# Side-chain changes in a nanobody against phenylalanyl-tRNA synthetase subunit alpha

The site on this Flavobacteriaceae phenylalanyl-tRNA synthetase alpha subunit posed a mixed chemical problem. Its strands placed methionine, valine and phenylalanine side chains close to both acidic and basic residues, so a binder had to cover nonpolar surface while accommodating charges of either sign.

Target sequence: MRKDIDIPEVTDVHIAIVREWNTEYEWFDWYAYVINERKLPIEMVMVVSKGSDGQRKTATMRHAFPVVGPRDSQKVELIQAEVLEFDNQFDLSFFCEGKLYDKSFRFPKGSVTEKTIGKLPLLEAKGAMAQ

Starting nanobody (VHH): QVQLQESGGGLVQPGGSLRLSCAASGRITDAYSNSWFRQAPGKEREFVAVAFYGFGATFYADSVQGRFTVSRDDAKNTVYLQMNSLKPEDTAVYYCAIREDDDDDDTEYYWGQGTQVTVSA

Predicted starting complex, target first:
């Protein structure tokens, strides 16, 4: 029997895909970031990323970070340009004040482009916030 | 869909031990996580422990760290919570939960019915 329990709502923590200048190669790369707008650190931060176009799937990638400080961000992974044509899901788990938080974030295929990105909190570079 | 059934609760003296079991109808090795929560009378349900299988990581609430251990038996499709050095404040209904590893927009948790643990002299 399933009994729903209130998992705390994730607020002020975001997943974004960021268009970032690579000074070494002199081109733009896309990166996934965790953005912590909370005034408290988030701890044991875990990110799982998956992409799908309905027939093909990307490899499942897993990343863990001991802490992302208050009002700070964490680069998670490079996103290949062709992967942006997939539906991308990022499962985020973290602890804050001893409570476990979980949320799935999605970027629909084709939703992240140079034409659709804008300003992000806590970052100079432009990007897209997950839905 | 996963169905869960906890067992192994009961009455125990302070300092004693219990092992809770959580039998699952679906494969637990495919889950994103397995969690234990507890709820004492008049209190909100609180986090006790979680295992994230893809990360090989297990985390515990500070109040149980070093006393409780999560483990699993894949052959029996069962998850365990070993509770040692029990204290009266551990008295609660204990719930097993599994979060599936799927491609849906929403996080889905499946919960068992709970098992009562009472720690009393």

Residues are numbered sequentially along each chain, not by an antibody scheme. All structures and changes in binding described here were predicted, not measured. Each candidate was made from the baseline, the best design up to that point, and compared with it.

## Y32I/F59W

The binder's Tyr32, in CDR1, lay against target Val48 and Asp91 and hydrogen-bonded to Ser93. Its Phe59, in CDR2, covered target Met44, Met46 and Phe95. Predicted binding after Y32I/F59W was far worse than the baseline's. No reliable pose emerged. Isoleucine lacks tyrosine's hydroxyl and tryptophan needs more room than phenylalanine, so either could have contributed.

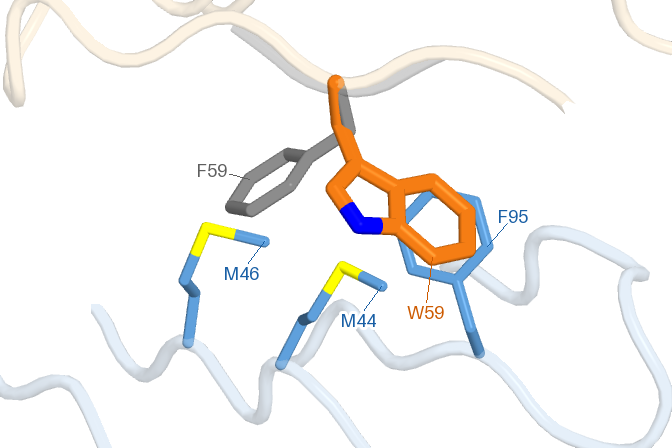
F59W laid onto the baseline pose near target Met44, Met46 and Phe95, with the old side chain gray, the new one orange and target residues blue. The close-ups each come from a single predicted structure, whose polar contacts are dashed; only those that persist from model to model count as bonds in the text.

## F52L/R99K

Binder Phe52, in CDR2, rested on target Met46 and Ser93. Arg99, in CDR3, formed salt bridges with target Asp91 and Asp102 and a hydrogen bond to Ser104. Judged against the baseline, F52L/R99K conferred greatly diminished predicted binding. Its placement was uncertain. Lysine keeps the charge but may not span both carboxylates as arginine's guanidinium did, and leucine gives up a flat ring.

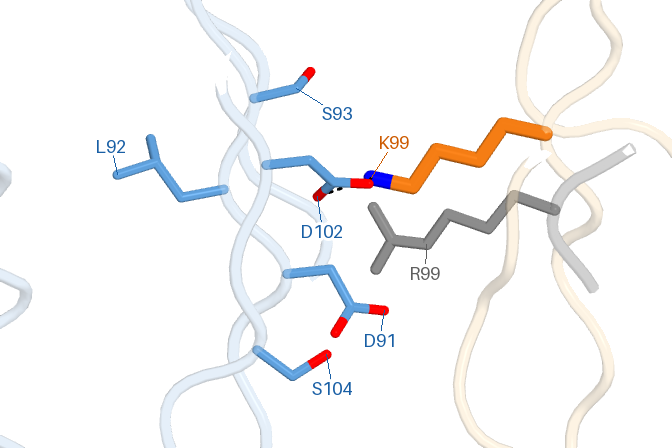
R99K with target Asp91, Leu92, Ser93, Asp102 and Ser104.

## Y32L/Y109K

This candidate replaced the Tyr32 bonded to target Ser93, along with CDR3's Tyr109. The latter contacted target Ile7, hydrogen-bonded to Asp102 and made a backbone hydrogen bond to Arg2. The result for Y32L/Y109K was that computed binding deteriorated sharply. With no dependable pose, the loss of both phenol groups was only a plausible explanation.

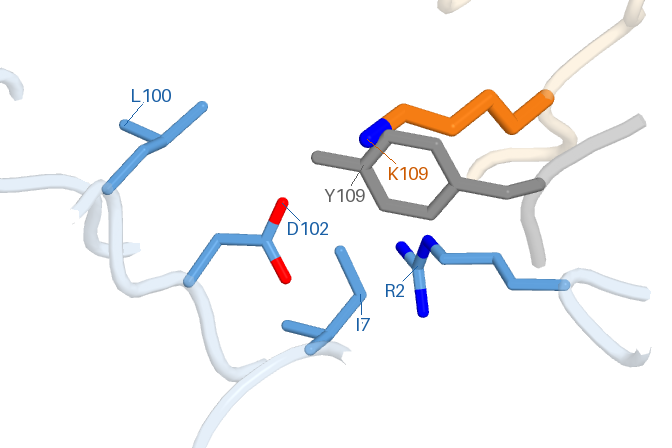
Y109K with target Arg2, Ile7, Leu100 and Asp102.

## Y109L/Y110V

Binder Tyr109 linked target Ile7 and Asp102, whereas its neighbor Tyr110 only grazed target Arg2. Modelling indicated that Y109L/Y110V weakened the interface. The complex could not be placed confidently. Leucine might suit Ile7, but it cannot donate a side-chain hydrogen bond to Asp102.

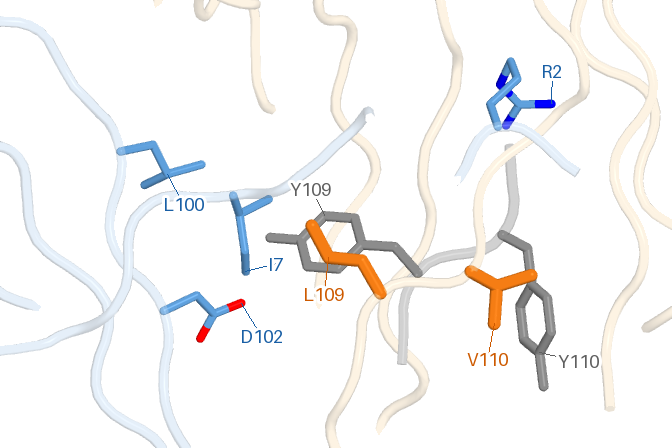
Y109L/Y110V with target Arg2, Ile7, Leu100 and Asp102.

## Y32M/F52W

The binder's Tyr32 and Phe52 both met target Ser93, with the former also against Val48 and Asp91 and the latter against Met46. Y32M/F52W greatly weakened predicted binding. No trustworthy geometry resulted. Flexible methionine and bulky tryptophan may both have been poor substitutes for rings fitted to these strands.

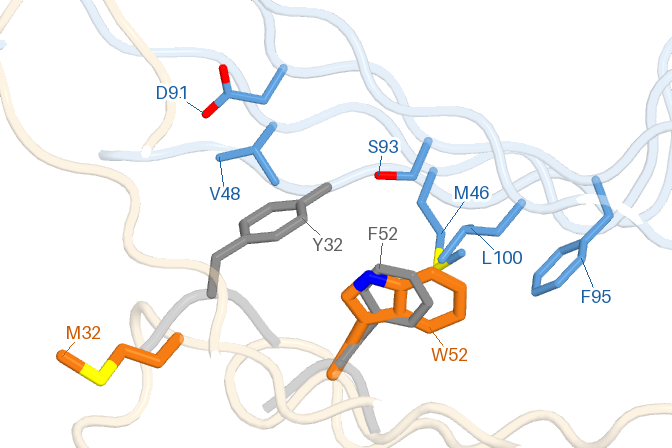
F52W/Y32M laid onto the baseline pose, with target Met46, Val48, Asp91, Ser93, Phe95 and Leu100.

## F52Y/Y109F

This pair added a hydroxyl to binder Phe52, beside target Met46 and Ser93, and removed one from Tyr109, which bonded to target Asp102. On evaluation, the candidate was predicted to bind far more weakly than the baseline. Its pose was unresolved. Keeping both rings was insufficient, perhaps because one hydroxyl intruded on a snug contact or the other was needed.

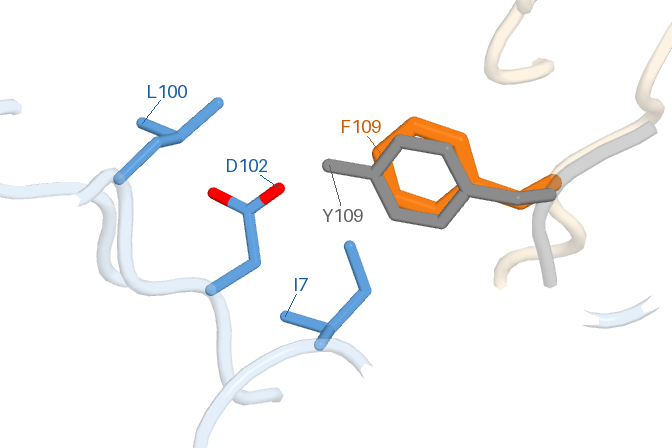
Y109F laid onto the baseline pose, with target Ile7, Leu100 and Asp102.

## G54E/Y110L

Binder Gly54, in CDR2, and Tyr110 made only glancing contact with target Arg62 and Arg2, respectively. Computed binding after G54E/Y110L was worse than the baseline's. There was no reliable pose to show whether glutamate reached Arg62. The loop may have depended on glycine's backbone freedom, although Tyr110 could also have mattered.

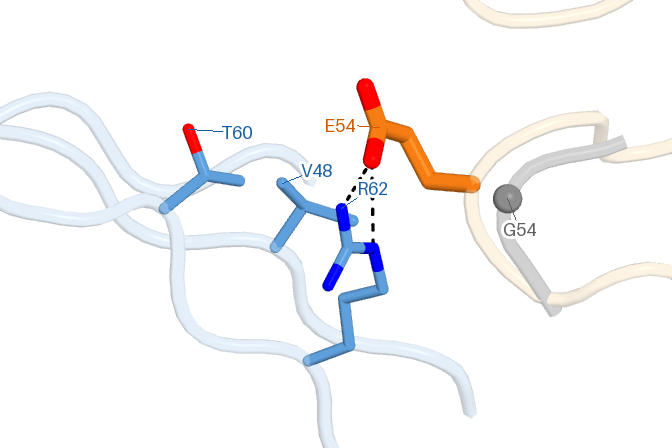
G54E with target Val48, Thr60 and Arg62.

## F52Y/T107M

Binder Phe52 sat against target Met46 and Ser93, while Thr107, in CDR3, skimmed target Asp102, Lys103 and Ser104. Relative to the baseline, F52Y/T107M conferred much poorer predicted binding. The binding mode was again uncertain. The recurrence of F52Y cast suspicion on its hydroxyl without clearing the long methionine.

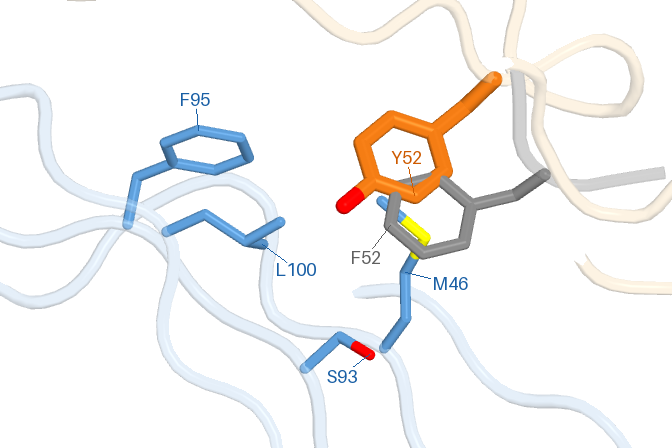
F52Y with target Met46, Ser93, Phe95 and Leu100.

## F52M/D105Y

Alongside Phe52, the binder's contact with target Met46 and Ser93, this candidate changed CDR3's Asp105, which lay against target Arg106 in a salt bridge. For F52M/D105Y, modelled binding deteriorated severely. No convincing pose was found. Methionine may have covered the strands less well than a ring, and tyrosine's bulk may have been awkward in the loop.

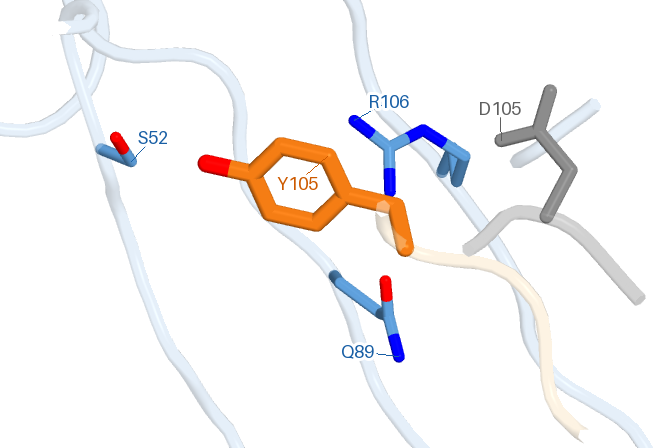
D105Y laid onto the baseline pose, with target Ser52, Gln89 and Arg106.

## D104T/T107V

Both CDR3 residues were peripheral. Binder Asp104 brushed target Gln89, Ser104 and Arg106, and Thr107 brushed target Asp102, Lys103 and Ser104. The model indicated that D104T/T107V strengthened the interface, and the candidate became the baseline.

Val107 settled against the residues that threonine had only skimmed, while Thr104 stayed marginal. Binder Arg45 gained contact with target Asp6, although Arg99 lost its packing against target Asp102 and its bond to Ser104. Swapping a hydroxyl for a similarly sized methyl may have improved the fit, and removing a charge may have eased repulsion within the acidic loop.

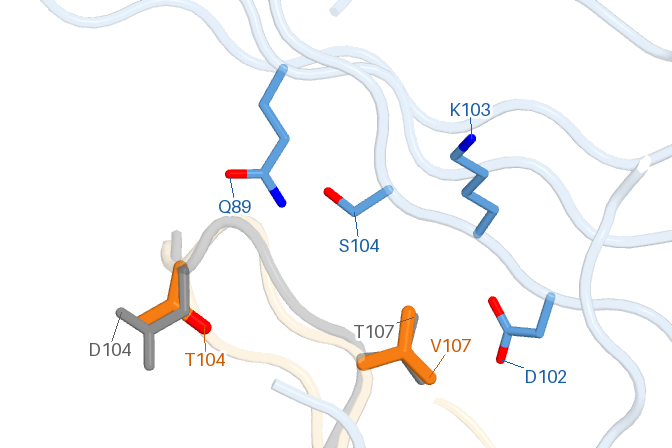
T107V/D104T with target Gln89, Asp102, Lys103 and Ser104.

## F52M/F59L

The binder's Phe52 and Phe59 shared target Met46, with Phe52 also reaching Ser93 and Phe59 reaching Met44 and Phe95. F52M/F59L weakened predicted binding by a wide margin. Its pose could not be established. Both replacements were nonpolar, suggesting that this patch needed shape as well as hydrophobicity.

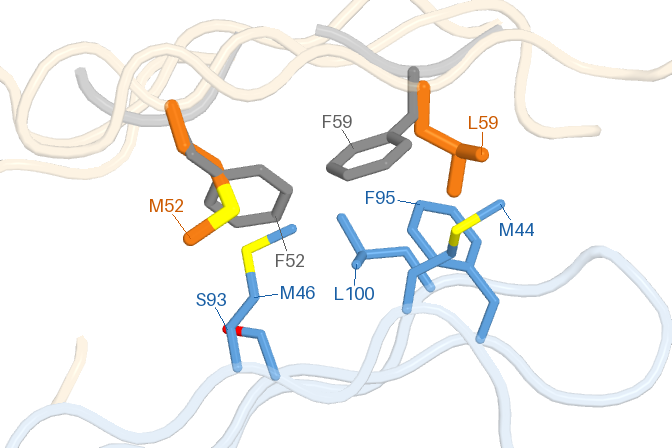
F52M/F59L laid onto the baseline pose, with target Met44, Met46, Ser93, Phe95 and Leu100.

## N34S/D105P

Binder Asn34, in CDR1, had no persistent target contact, and Asp105 now simply rested against target Arg106. When evaluated, N34S/D105P was predicted to bind more strongly than the baseline, which it replaced.

Ser34 stayed clear of the target, Pro105 lightly touched target Ser104 and Arg106, and binder Arg99 regained its packing against target Asp102. These contacts did little to explain the gain. Proline may have restrained CDR3 in a useful shape, which the earlier tyrosine could not have done in the same way.

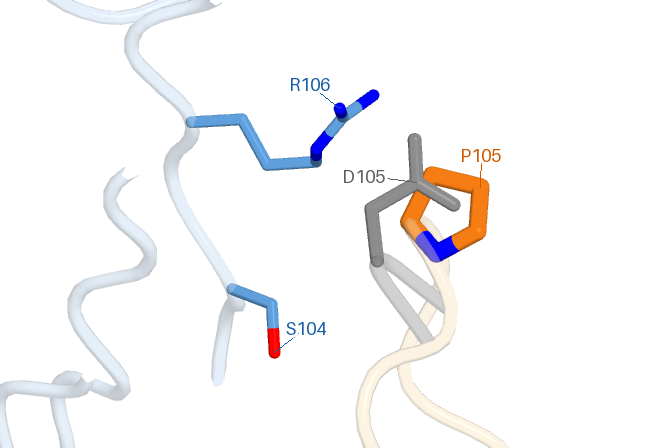
D105P with target Ser104 and Arg106.

## G54S/D101Y

Binder Gly54 grazed target Arg62. Asp101, in CDR3, formed a salt bridge with target Lys50 but sat near the like-charged Asp91. Predicted binding after G54S/D101Y was worse than the baseline's.

Ser54 met Arg62 and made a backbone hydrogen bond to it, while Tyr101 lay against target Val48, Lys50 and Thr60. The added contacts apparently did not repay the loss of the salt bridge or of glycine's flexibility.

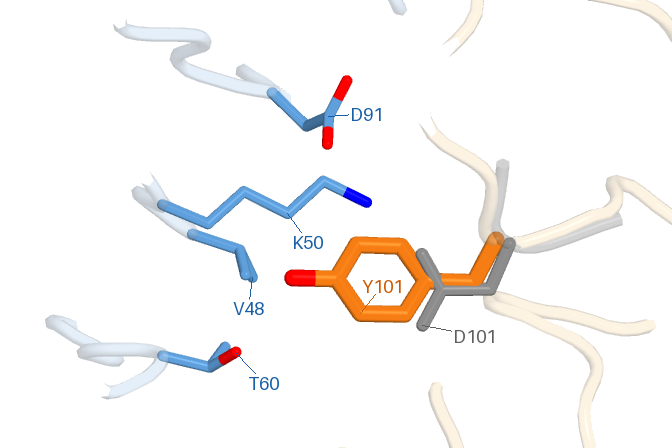
D101Y with target Val48, Lys50, Thr60 and Asp91.

## F59V/Y109I

Binder Phe59 spanned target Met44, Met46 and Phe95, and Tyr109 contacted target Ile7 and hydrogen-bonded to Asp102. Against the baseline, F59V/Y109I conferred greatly reduced computed binding.

The pose shifted. Val59 retained only Phe95, and Ile109 scarcely reached Ile7. Binder Phe37 also lost target Ile7, and Val107 lost target Lys103 and Ser104. The shorter, branched side chains probably could not hold the original arrangement.

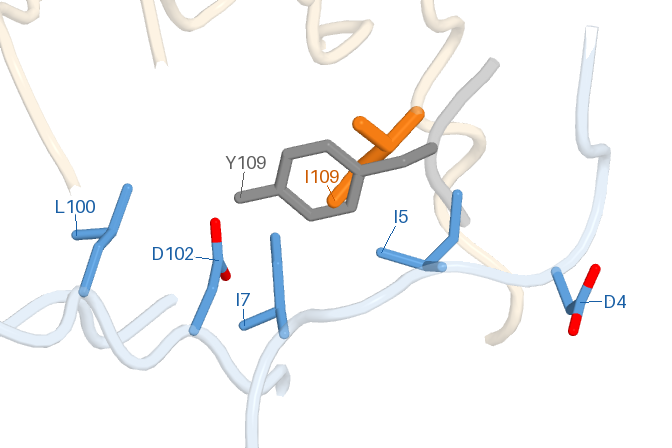
Y109I with target Asp4, Ile5, Ile7, Leu100 and Asp102.

## S33F/D102S

Binder Ser33, in CDR1, made no lasting target contact, and the binder's own Asp102 bonded to target Gln89 through its backbone. With S33F/D102S, predicted binding improved, and both changes entered the baseline.

Phe33 reached target Ile7, Leu100 and Asp102. Ser102 kept the Gln89 bond and added a backbone bond to target Lys50, while binder Thr104 gained one to Gln89. Binder Arg99 and Val107 lost packing against target Asp102, and Val107 also left Lys103. The ring probably filled unused nonpolar space, though serine's share of the gain could not be separated.

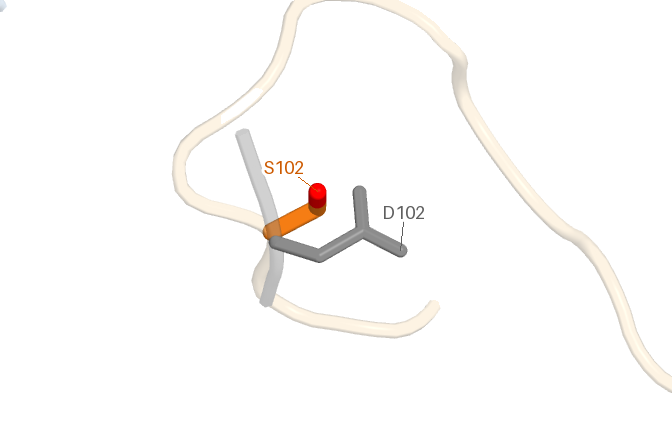
D102S, with no target residue close enough to be drawn.

## A57V/E108Y

Neither binder Ala57, in CDR2, nor Glu108, in CDR3, touched the target consistently. According to the model, A57V/E108Y left the interface about as strong as before, and the baseline was retained. Val57 just reached target Met46, Tyr108 found no steady partner, and binder Phe47 lost contact with target Leu100. The extra bulk seemingly covered little useful surface.

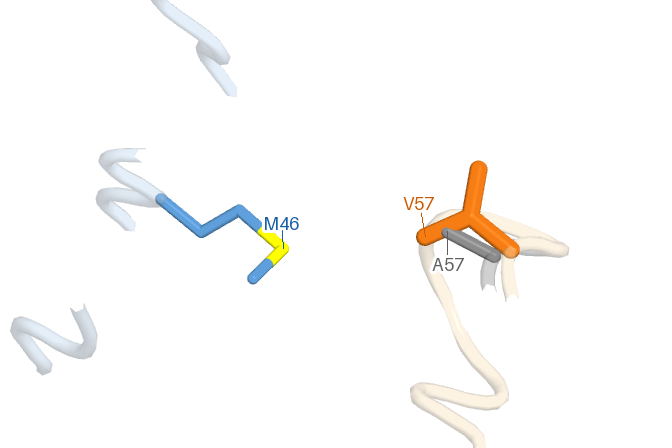
A57V with target Met46.

## Y32W/T104L

Binder Tyr32 contacted target Val48 and Asp91 and bonded to Ser93, while Thr104 made a backbone bond to target Gln89. Y32W/T104L substantially weakened predicted binding.

Trp32 kept only Val48, whereas Leu104 preserved the Gln89 bond. Binder Arg99 regained its bond to target Ser104, but Ser102 lost target Lys50 and Pro105 lost its packing against Arg106. As with the earlier replacements at position 32, losing tyrosine's hydroxyl and fit was a likely cause, although leucine may have disturbed CDR3.

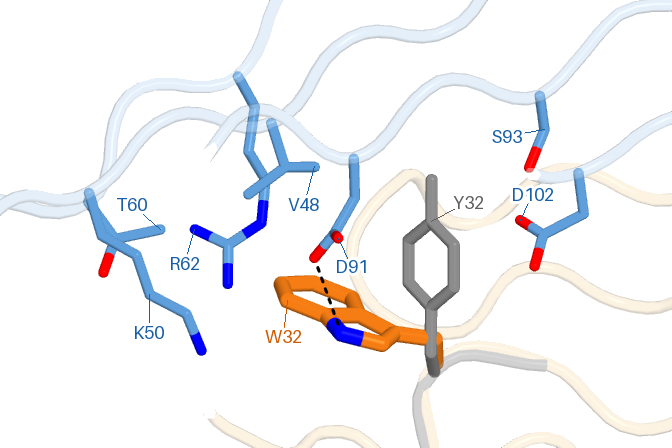
Y32W with target Val48, Lys50, Thr60, Arg62, Asp91, Ser93 and Asp102.

## R99H/D101Y

Binder Arg99 paired with target Asp91 and Asp102, and Asp101 paired with target Lys50 while lying near Asp91. On evaluation, R99H/D101Y was expected to bind far more weakly than the baseline. No credible pose was obtained. Short, mostly neutral histidine and uncharged tyrosine probably left these target charges unmatched.

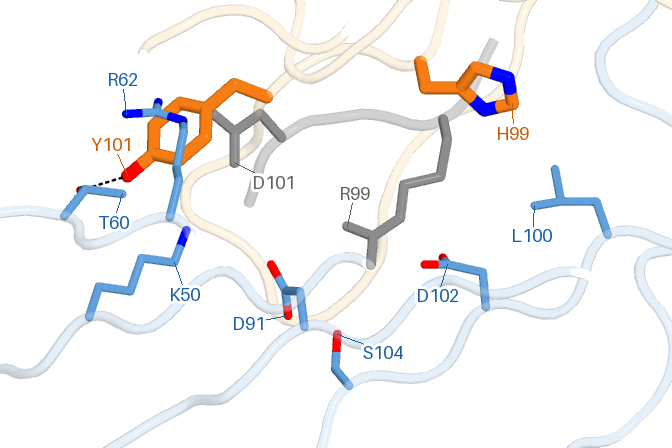
D101Y/R99H with target Lys50, Thr60, Arg62, Asp91, Leu100, Asp102 and Ser104.

## The final design and the target's preferences

The best design carried S33F/N34S/D102S/D104T/D105P/T107V. It had a confidently modelled interface and was predicted to bind far better than the starting nanobody.

Final sequence: QVQLQESGGGLVQPGGSLRLSCAASGRITDAYFSSWFRQAPGKEREFVAVAFYGFGATFYADSVQGRFTVSRDDAKNTVYLQMNSLKPEDTAVYYCAIREDSDTPDVEYYWGQGTQVTVSA

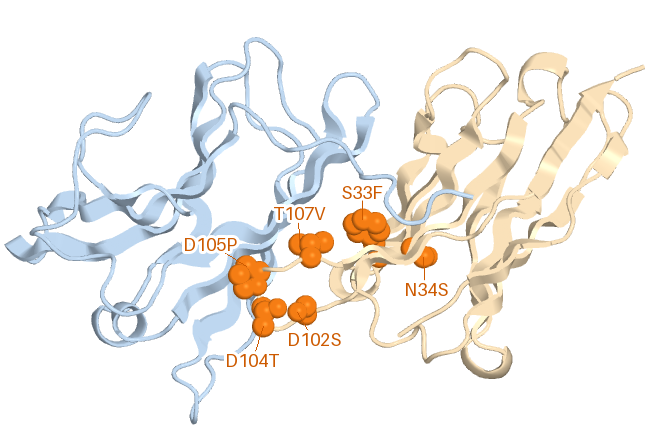
The final complex, with the target pale blue, the binder pale orange and side chains that differ from the start as orange spheres.

Because changes came in pairs, preferences at single positions remained inferences. The predictions favored keeping binder Phe52 and Phe59 over the target's Met46 region, and tyrosines at 32 and 109 to combine packing with hydrogen bonds to target Ser93 and Asp102. Binder Phe55, never varied, covered target Met46, Val48 and Arg62 through Ala64. The design containing Phe33 added coverage of target Ile7 and Leu100, beside the contacts of framework Phe37, Phe47 and Trp111.

In CDR3, the predictions favored Arg99 opposite target Asp91 and Asp102, Asp101 opposite Lys50, and retention of the untested Asp103 opposite Lys50 and Lys57. Around these charges they favored compact, neutral residues: Ser102, Thr104, Pro105 and Val107. They disfavored candidates that replaced Gly54, gave up the salt bridges at 99 or 101, or altered the rings at 32, 52, 59 or 109, even conservatively.